# Nanobody replacements at a helical site on prefoldin subunit 2

A glutamine on a helix of the target, prefoldin subunit 2 from Rhodotorula, hydrogen-bonds to the starting nanobody's CDR3 loop, amid a mix of hydrophobic and charged neighbors. All structures and binding changes here are computed, not measured.

Target sequence: MSSGKSKALTEQEIGVQVRQRQSELQSLVQKLTDLERDAEEHALVLETLQEASKTEPDRKCFRLVGGVLVERTVKDVAPQLESQFEQIKSLLETLTSQYKTKEASFAQWQRDNNVVIRQR

Starting nanobody: QVQLQESGGGLVQAGGSLRLSCAASGRLSSSYHLGWYRQAPGKERELVATILSGGSTIYADSVRGRFTIARDNAKNTVYLQMNSLNPEDTAVYYCNALNLRRIGSDDGNYWGQGTQVTVSS

Modelled complex:
Amino acid sequence: MSSGKSKALTEQEIGVQVRQRQSELQSLVQKLTDLERDAEEHALVLETLQEASKTEPDRKCFRLVGGVLVERTVKDVAPQLESQFEQIKSLLETLTSQYKTKEASFAQWQRDNNVVIRQR
Amino acid sequence: QVQLQESGGGLVQAGGSLRLSCAASGRLSSSYHLGWYRQAPGKERELVATILSGGSTIYADSVRGRFTIARDNAKNTVYLQMNSLNPEDTAVYYCNALNLRRIGSDDGNYWGQGTQVTVSS
């Protein structure tokens, strides 16, 4: 807890807090952006496999395991990718919640300290 | 192939602490997201904490401020420090290593076998 919570913050202390809080939010946005990109790439592959699993479940595909190609079928691989996609969604949901919590905390801090941030 | 082995689980009183460890038997590149999930009886497995490949950490709301995830690349190990435990933290805790860039590869997602954490009131 900053010492300024029980006492008025100086202009320098306000400036430091604003920069730090904005940097934390920007860091979370970058994490979300990177993870969303990976999720989109995963979803494209998964959609293709899910469709093939309905029409050609025994269709052969190969997976690279430790430098060795292992023969699989679409019906075996699709559930594994579905599980990975659920993990991605959980990570995204959690990170989004973390972002919203920090955004709300910053807004409350601004109200508590009568801080107004001018754009540009 | 990589195997993940959890340790450090056990019985602890509410308010207590435990440190979980997860050691990998093979090398995990820095491209893996390393994390902990848990599953309580009758519930689905849920995310607890992840350290992303870039080093950033993610925590579930229910554990934020109480749990800390860290990794030691030299020892190929990820840790979960759990403080201020309460009975709702009781679950089997699973270590996970996930690489989203290895779609269609068996080495894109590794799970440990789990370690039981029980918090008594």

Numbering is sequential along each chain and follows no antibody scheme. Each trial alters the nanobody and is compared with the reference, the best design so far.

## 1. G54R/R102G

The predicted affinity of the G54R/R102G variant comes out ahead of the starting design. In CDR2, G54 has no lasting contact, whereas arginine forms a salt bridge with target D34. Position 102 in CDR3 stays unengaged. The new charge pair plausibly helps, although neither replacement is tested alone. This variant becomes the reference.

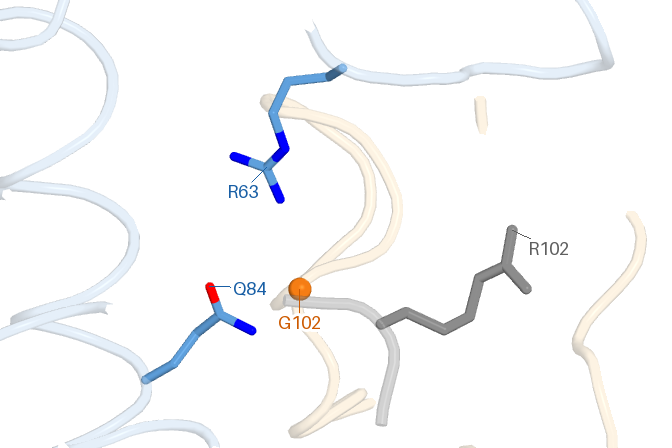
R102G is shown with target R63 and Q84, with the old side chain gray, the new one orange and target residues blue. These views use one predicted model apiece and draw its polar contacts as dashes; the discussion ignores those that don't recur across predictions.

## 2. I58Y/I103L

For the I58Y/I103L variant, modelled binding strength shrinks sharply. In the reference, CDR2 residue I58 rests against target L91 and L95, while I103 in CDR3 only grazes target R63. The variant has no reliable pose. Tyrosine may fit the leucine patch poorly, but the two effects cannot be separated.

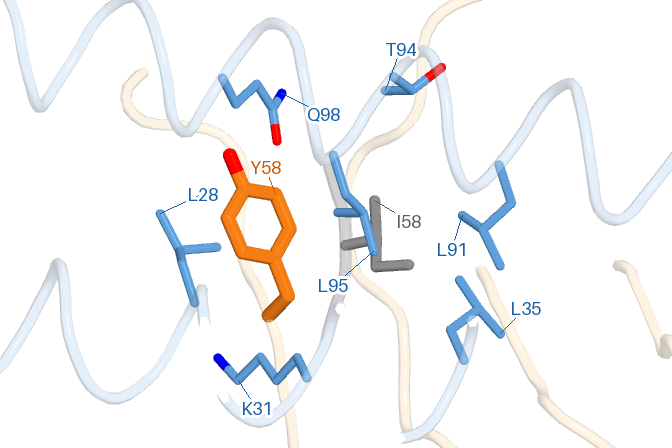
I58Y is shown with target K31, L91, T94 and L95.

## 3. L98H/L100Y

L98H/L100Y is predicted to be unfavorable for binding. In CDR3, L98 lies against target Q84 and Q87, and L100 against target I88. The new rings keep these partners and add hydrogen bonds to target Q84 and H42. However, binder L52 loses target L35, and binder R54 approaches the like-charged target R37. These shifts may outweigh the added bonds.

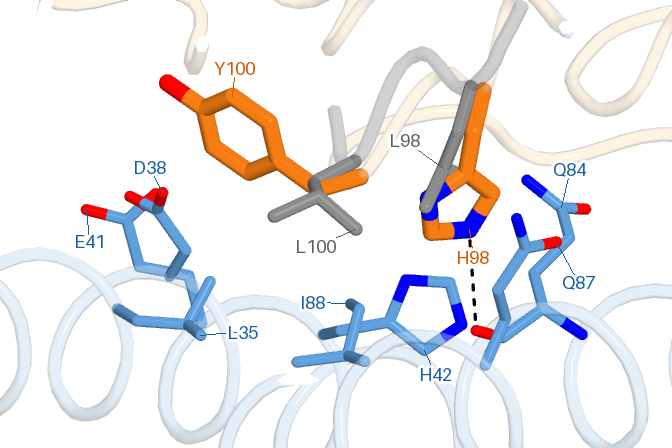
L98H/L100Y is shown with target D38, H42, Q84, Q87 and I88.

## 4. S105T/N109Y

Set against the reference, the computed affinity of S105T/N109Y falls behind. Threonine brushes target L64 and V65, where serine has no stable contact. Tyrosine keeps the contact of N109 with target Q84 and its hydrogen bond to Q87, and adds S83. Binder R54 again nears target R37, but the contacts do not clearly explain the loss.

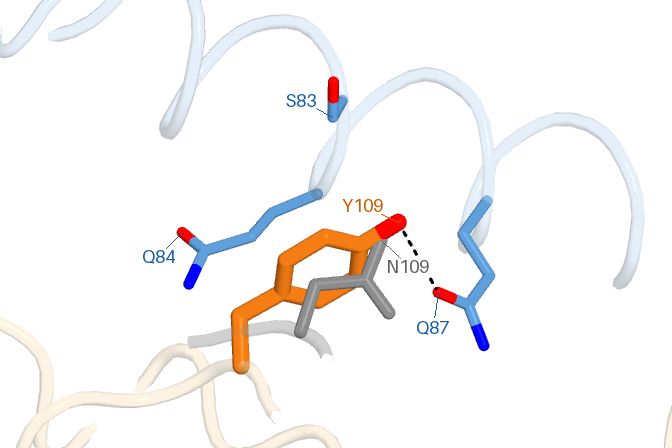
N109Y is shown with target S83, Q84 and Q87.

## 5. L98F/G104I

With L98F/G104I, the expected strength of binding declines. Phenylalanine gives up leucine's contact with target Q84, keeps Q87 and reaches I88 and L91. Isoleucine at 104, like glycine, only skims the target strand around L64. The added hydrophobic bulk brings no net benefit in this pairing.

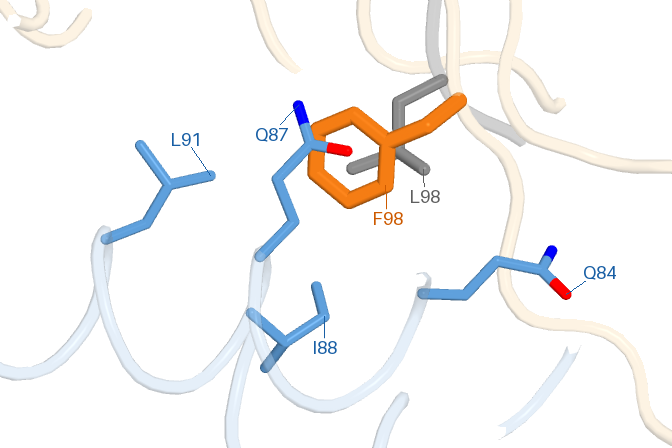
L98F is shown with target Q84, Q87, I88 and L91.

## 6. D106E

D106E has essentially no effect on predicted binding. The CDR3 aspartate has no persistent partner in this reference, and the longer glutamate only grazes target L64, consistent with a peripheral position. The reference is retained.

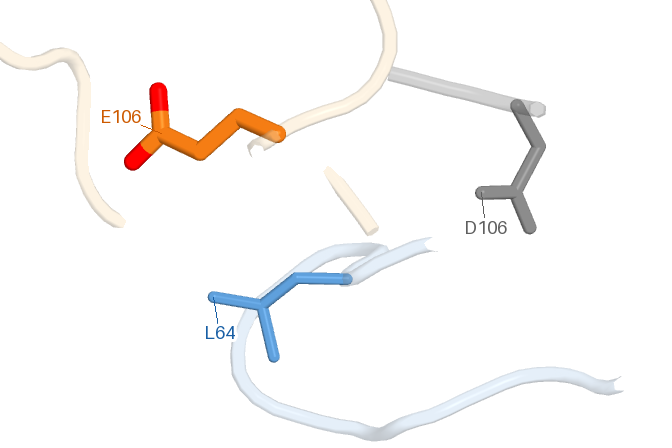
D106E is shown near target L64, with the old binder laid onto the new pose.

## 7. N96R/G108R

The modelled affinity of N96R/G108R comes out far behind the reference. N96 normally hydrogen-bonds to target Q87, and the backbone of G108 to target Q84. Long, charged side chains may crowd this close polar contact, though the variant yields no dependable structure to confirm it.

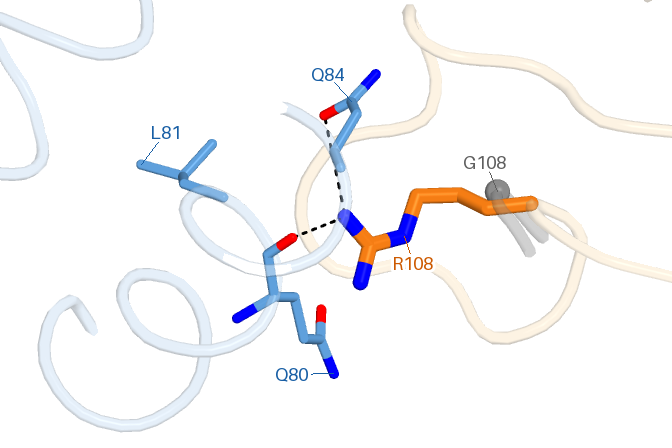
G108R is shown with target Q80, L81 and Q84.

## 8. T50F/I58F

For T50F/I58F, predicted binding strength drops steeply. In the reference, T50 lightly touches target L91, and I58 covers L91 and L95. The variant cannot be placed with confidence. Two aromatic rings in CDR2 may be too bulky for this patch, despite being hydrophobic.

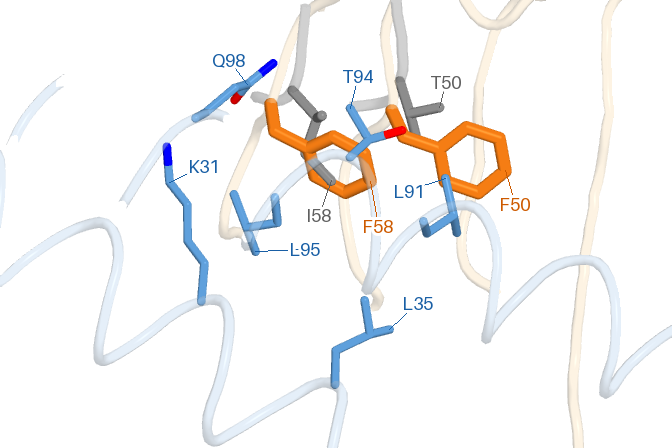
T50F/I58F is shown with target L35, L91, T94 and L95.

## 9. L52I/D106Q

L52I/D106Q is computed to be about neutral. The contact of L52 with target L35 loosens to glancing ones with K31, D34 and L35, while the previously unengaged position 106 gains a backbone hydrogen bond to target R63. The changes may offset each other, or both may be minor.

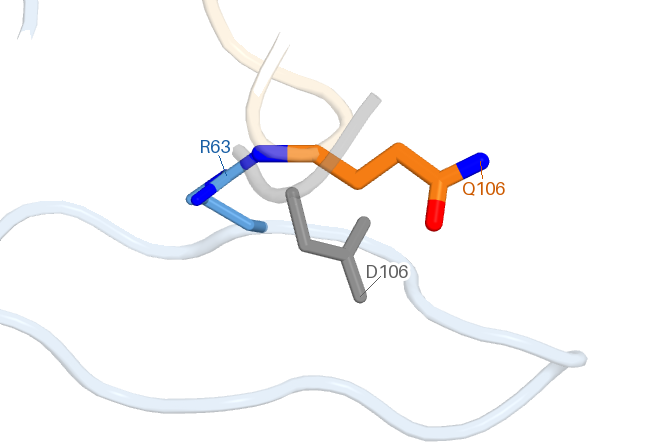
D106Q is shown near target R63, with the old binder laid onto the new pose.

## 10. H33A

The predicted affinity of H33A comes out ahead of the reference. The CDR1 histidine sits at the edge of contact with target L35 and D38, and alanine makes no lasting contact. Elsewhere, binder L100 gains target L35, I103 gains target E41, and Q1 gains target V65. Removing the ring may let CDR3 settle closer. H33A is carried forward.

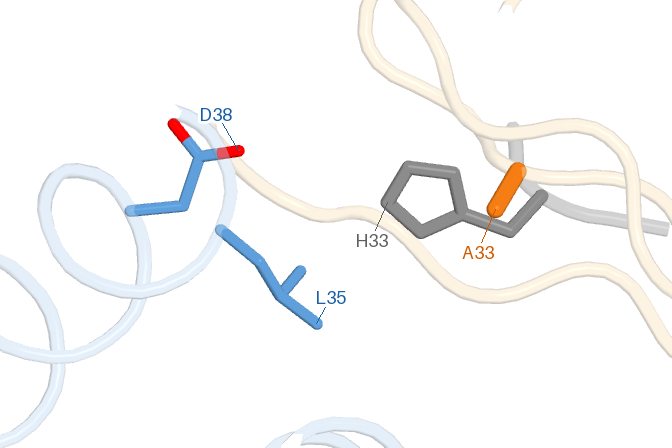
H33A is shown with target L35 and D38.

## 11. I58Y/N96H

For I58Y/N96H, computed binding strength shrinks greatly. Rings replace both the isoleucine on target L91 and L95 and the asparagine bonded to target Q87, and no credible pose results. Each position has already featured in a large loss, so either could be responsible.

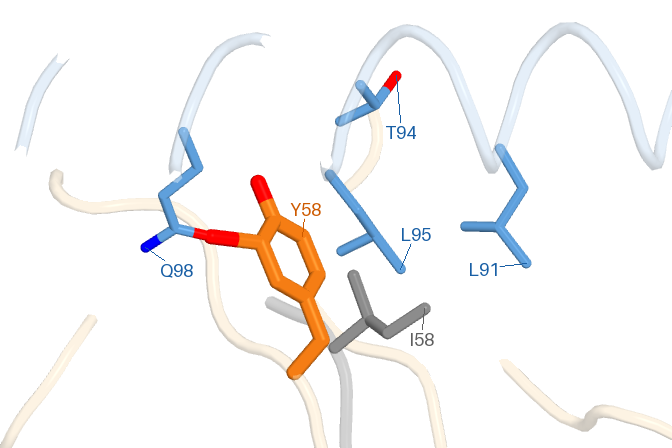
I58Y is shown with target L91, T94, L95 and Q98.

## 12. N96G/S105A

N96G/S105A is predicted to be strongly unfavorable, and its placement is uncertain. Glycine removes the amide that bonds to target Q87. S105 now pairs with target L64 backbone to backbone, which alanine could in principle preserve. Since large and small replacements at 96 all accompany losses, asparagine's particular fit probably matters.

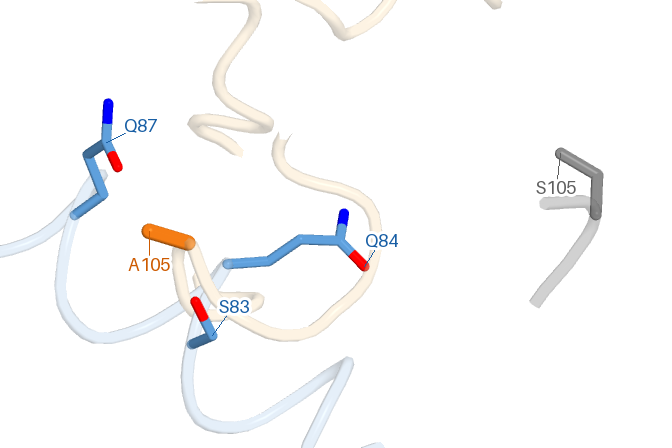
S105A is shown with target S83, Q84 and Q87, with the variant laid onto the earlier design's pose.

## 13. I103L/G104I

The modelled affinity of I103L/G104I exceeds that of the reference. I103 contacts target E41, H42, V45 and L81, whereas leucine only grazes L81. Position 104 trades a backbone hydrogen bond to target R63 for packing against V45, L49, C61 and V77, a hydrophobic pocket between helices and strand that suits isoleucine.

Both replacements appeared earlier in losing variants, where I104 did not reach this pocket. The gain may therefore depend on their pairing or on H33A. Both join the reference.

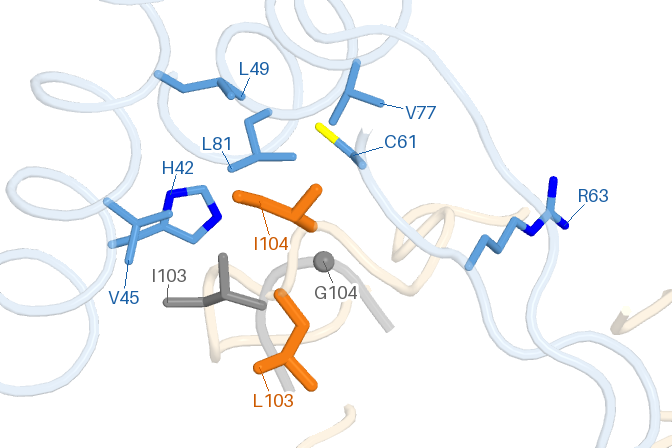
I103L/G104I is shown with target V45, L49, C61, V77 and L81.

## 14. Y110F

For Y110F, predicted binding strength persists. The CDR3 tyrosine makes marginal contact with target R63, and phenylalanine has no steady partner. Binder I104 and D106 gain backbone hydrogen bonds to R63 as binder D107 loses its packing there. The hydroxyl appears dispensable, but the reference is unchanged.

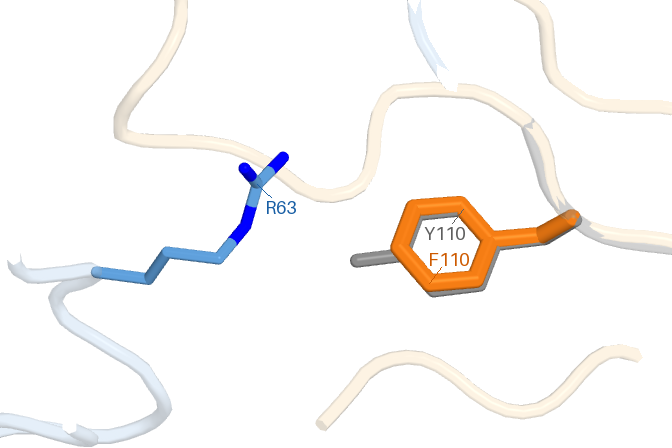
Y110F is shown with target R63.

## 15. I58T/L100D

I58T/L100D is computed to be highly unfavorable, with no trustworthy pose. Threonine puts a smaller, polar group where isoleucine meets target L91 and L95. Aspartate replaces a leucine lying against target L35, D38 and I88. Lost hydrophobic contact and repulsion from D38 are both plausible causes.

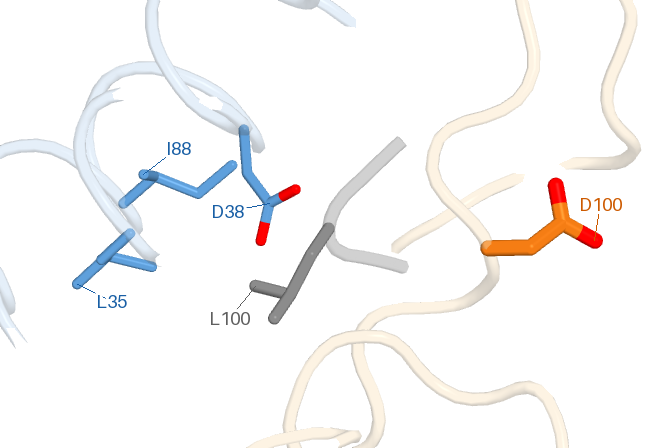
L100D is shown with target L35, D38 and I88, with the variant laid onto the earlier design's pose.

## 16. Y59V/N99F

The expected affinity of Y59V/N99F comes out even with the reference, which stays. Position 59 in CDR2 keeps its hydrogen bond to target Q98, and position 99 in CDR3 goes from slight contacts to a hydrogen bond with target Q84. Both bonds use the binder's backbone, which may explain the tolerance for different side chains.

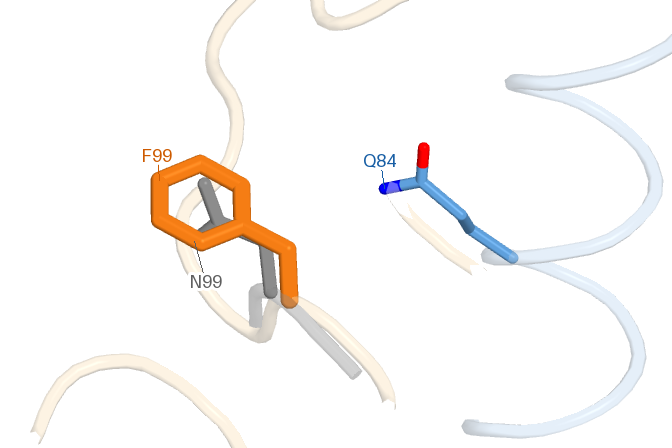
N99F is shown with target Q84.

## 17. L98Q/G108H

With L98Q/G108H, modelled binding strength falls markedly, and the pose is unresolved. A polar amide replaces the leucine against target Q84 and Q87, and a ring replaces the glycine beside Q84. Leucine's shape and glycine's lack of bulk may both suit this stretch of helix.

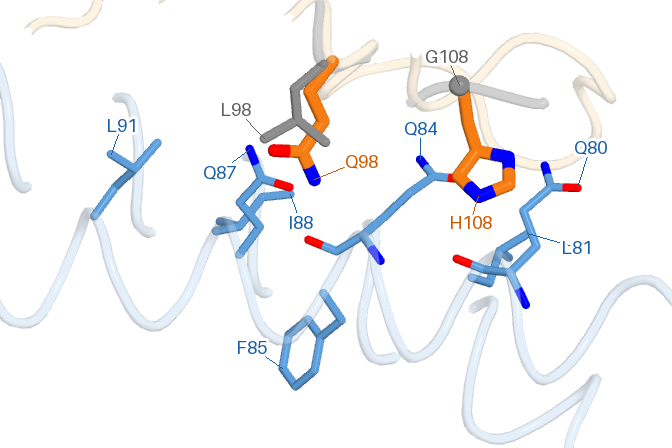
L98Q/G108H is shown with target Q84, Q87 and I88, with the variant laid onto the earlier design's pose.

## 18. R101Y/Y110L

R101Y/Y110L is predicted to be very unfavorable. R101 only brushes target H42 and Q84, whereas tyrosine contacts and hydrogen-bonds to target D38. Leucine at 110 loses the faint contact with target R63. Binder I104 also loses target C61, and binder D107 its salt bridge to R63, suggesting that CDR3 shifts away from the strand.

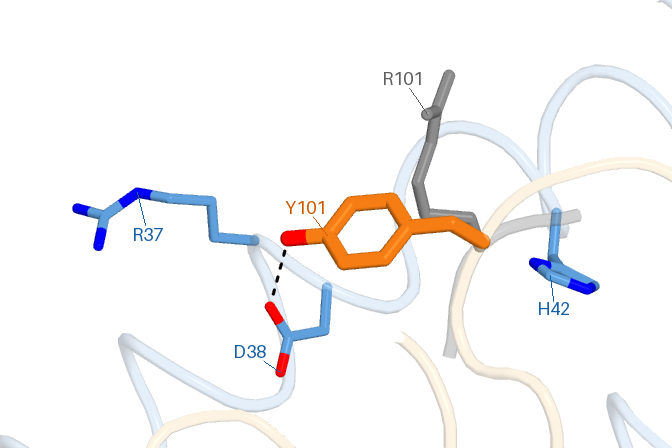
R101Y is shown with target R37, D38 and H42.

## The resulting design

The best design, from trial 13, carries H33A/G54R/R102G/I103L/G104I. It is predicted to bind far better than the start, with moderate confidence in the interface.

Final nanobody: QVQLQESGGGLVQAGGSLRLSCAASGRLSSSYALGWYRQAPGKERELVATILSRGSTIYADSVRGRFTIARDNAKNTVYLQMNSLNPEDTAVYYCNALNLRGLISDDGNYWGQGTQVTVSS

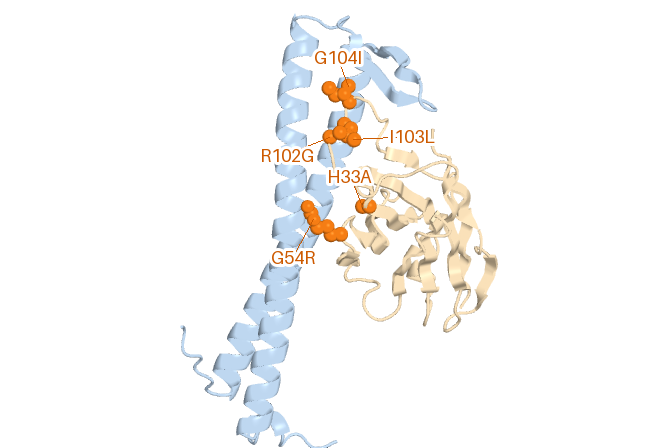
The whole final complex is shown with the target pale blue, the binder pale orange and side chains that differ from the start as orange spheres.

## What the target wants

The predictions favor aliphatic binder side chains at the hydrophobic patches: I58 on target L91 and L95, L100 on target L35 and I88, and I104, accompanied by L103, in the pocket of target V45, L49, C61 and V77. Along target Q84 and Q87 they favor leucine at 98, hydrogen-bonding asparagines at 96 and 109, and glycine at 108.

Complementary charges flank these contacts. In the final model, binder R54 pairs with target D38 and lies against D34, though close to R37, and binder D107 pairs with target R63 and R72. Alanine is preferred over histidine at 33, while positions 59, 99 and 106 appear tolerant.

The predictions argue against aromatic or polar replacements at 58, 98 and 100, replacing N96, adding bulk at 108, and gaining a new bond at the cost of CDR3's hold on the strand. These cautions rest on paired replacements, so each position's share remains an inference.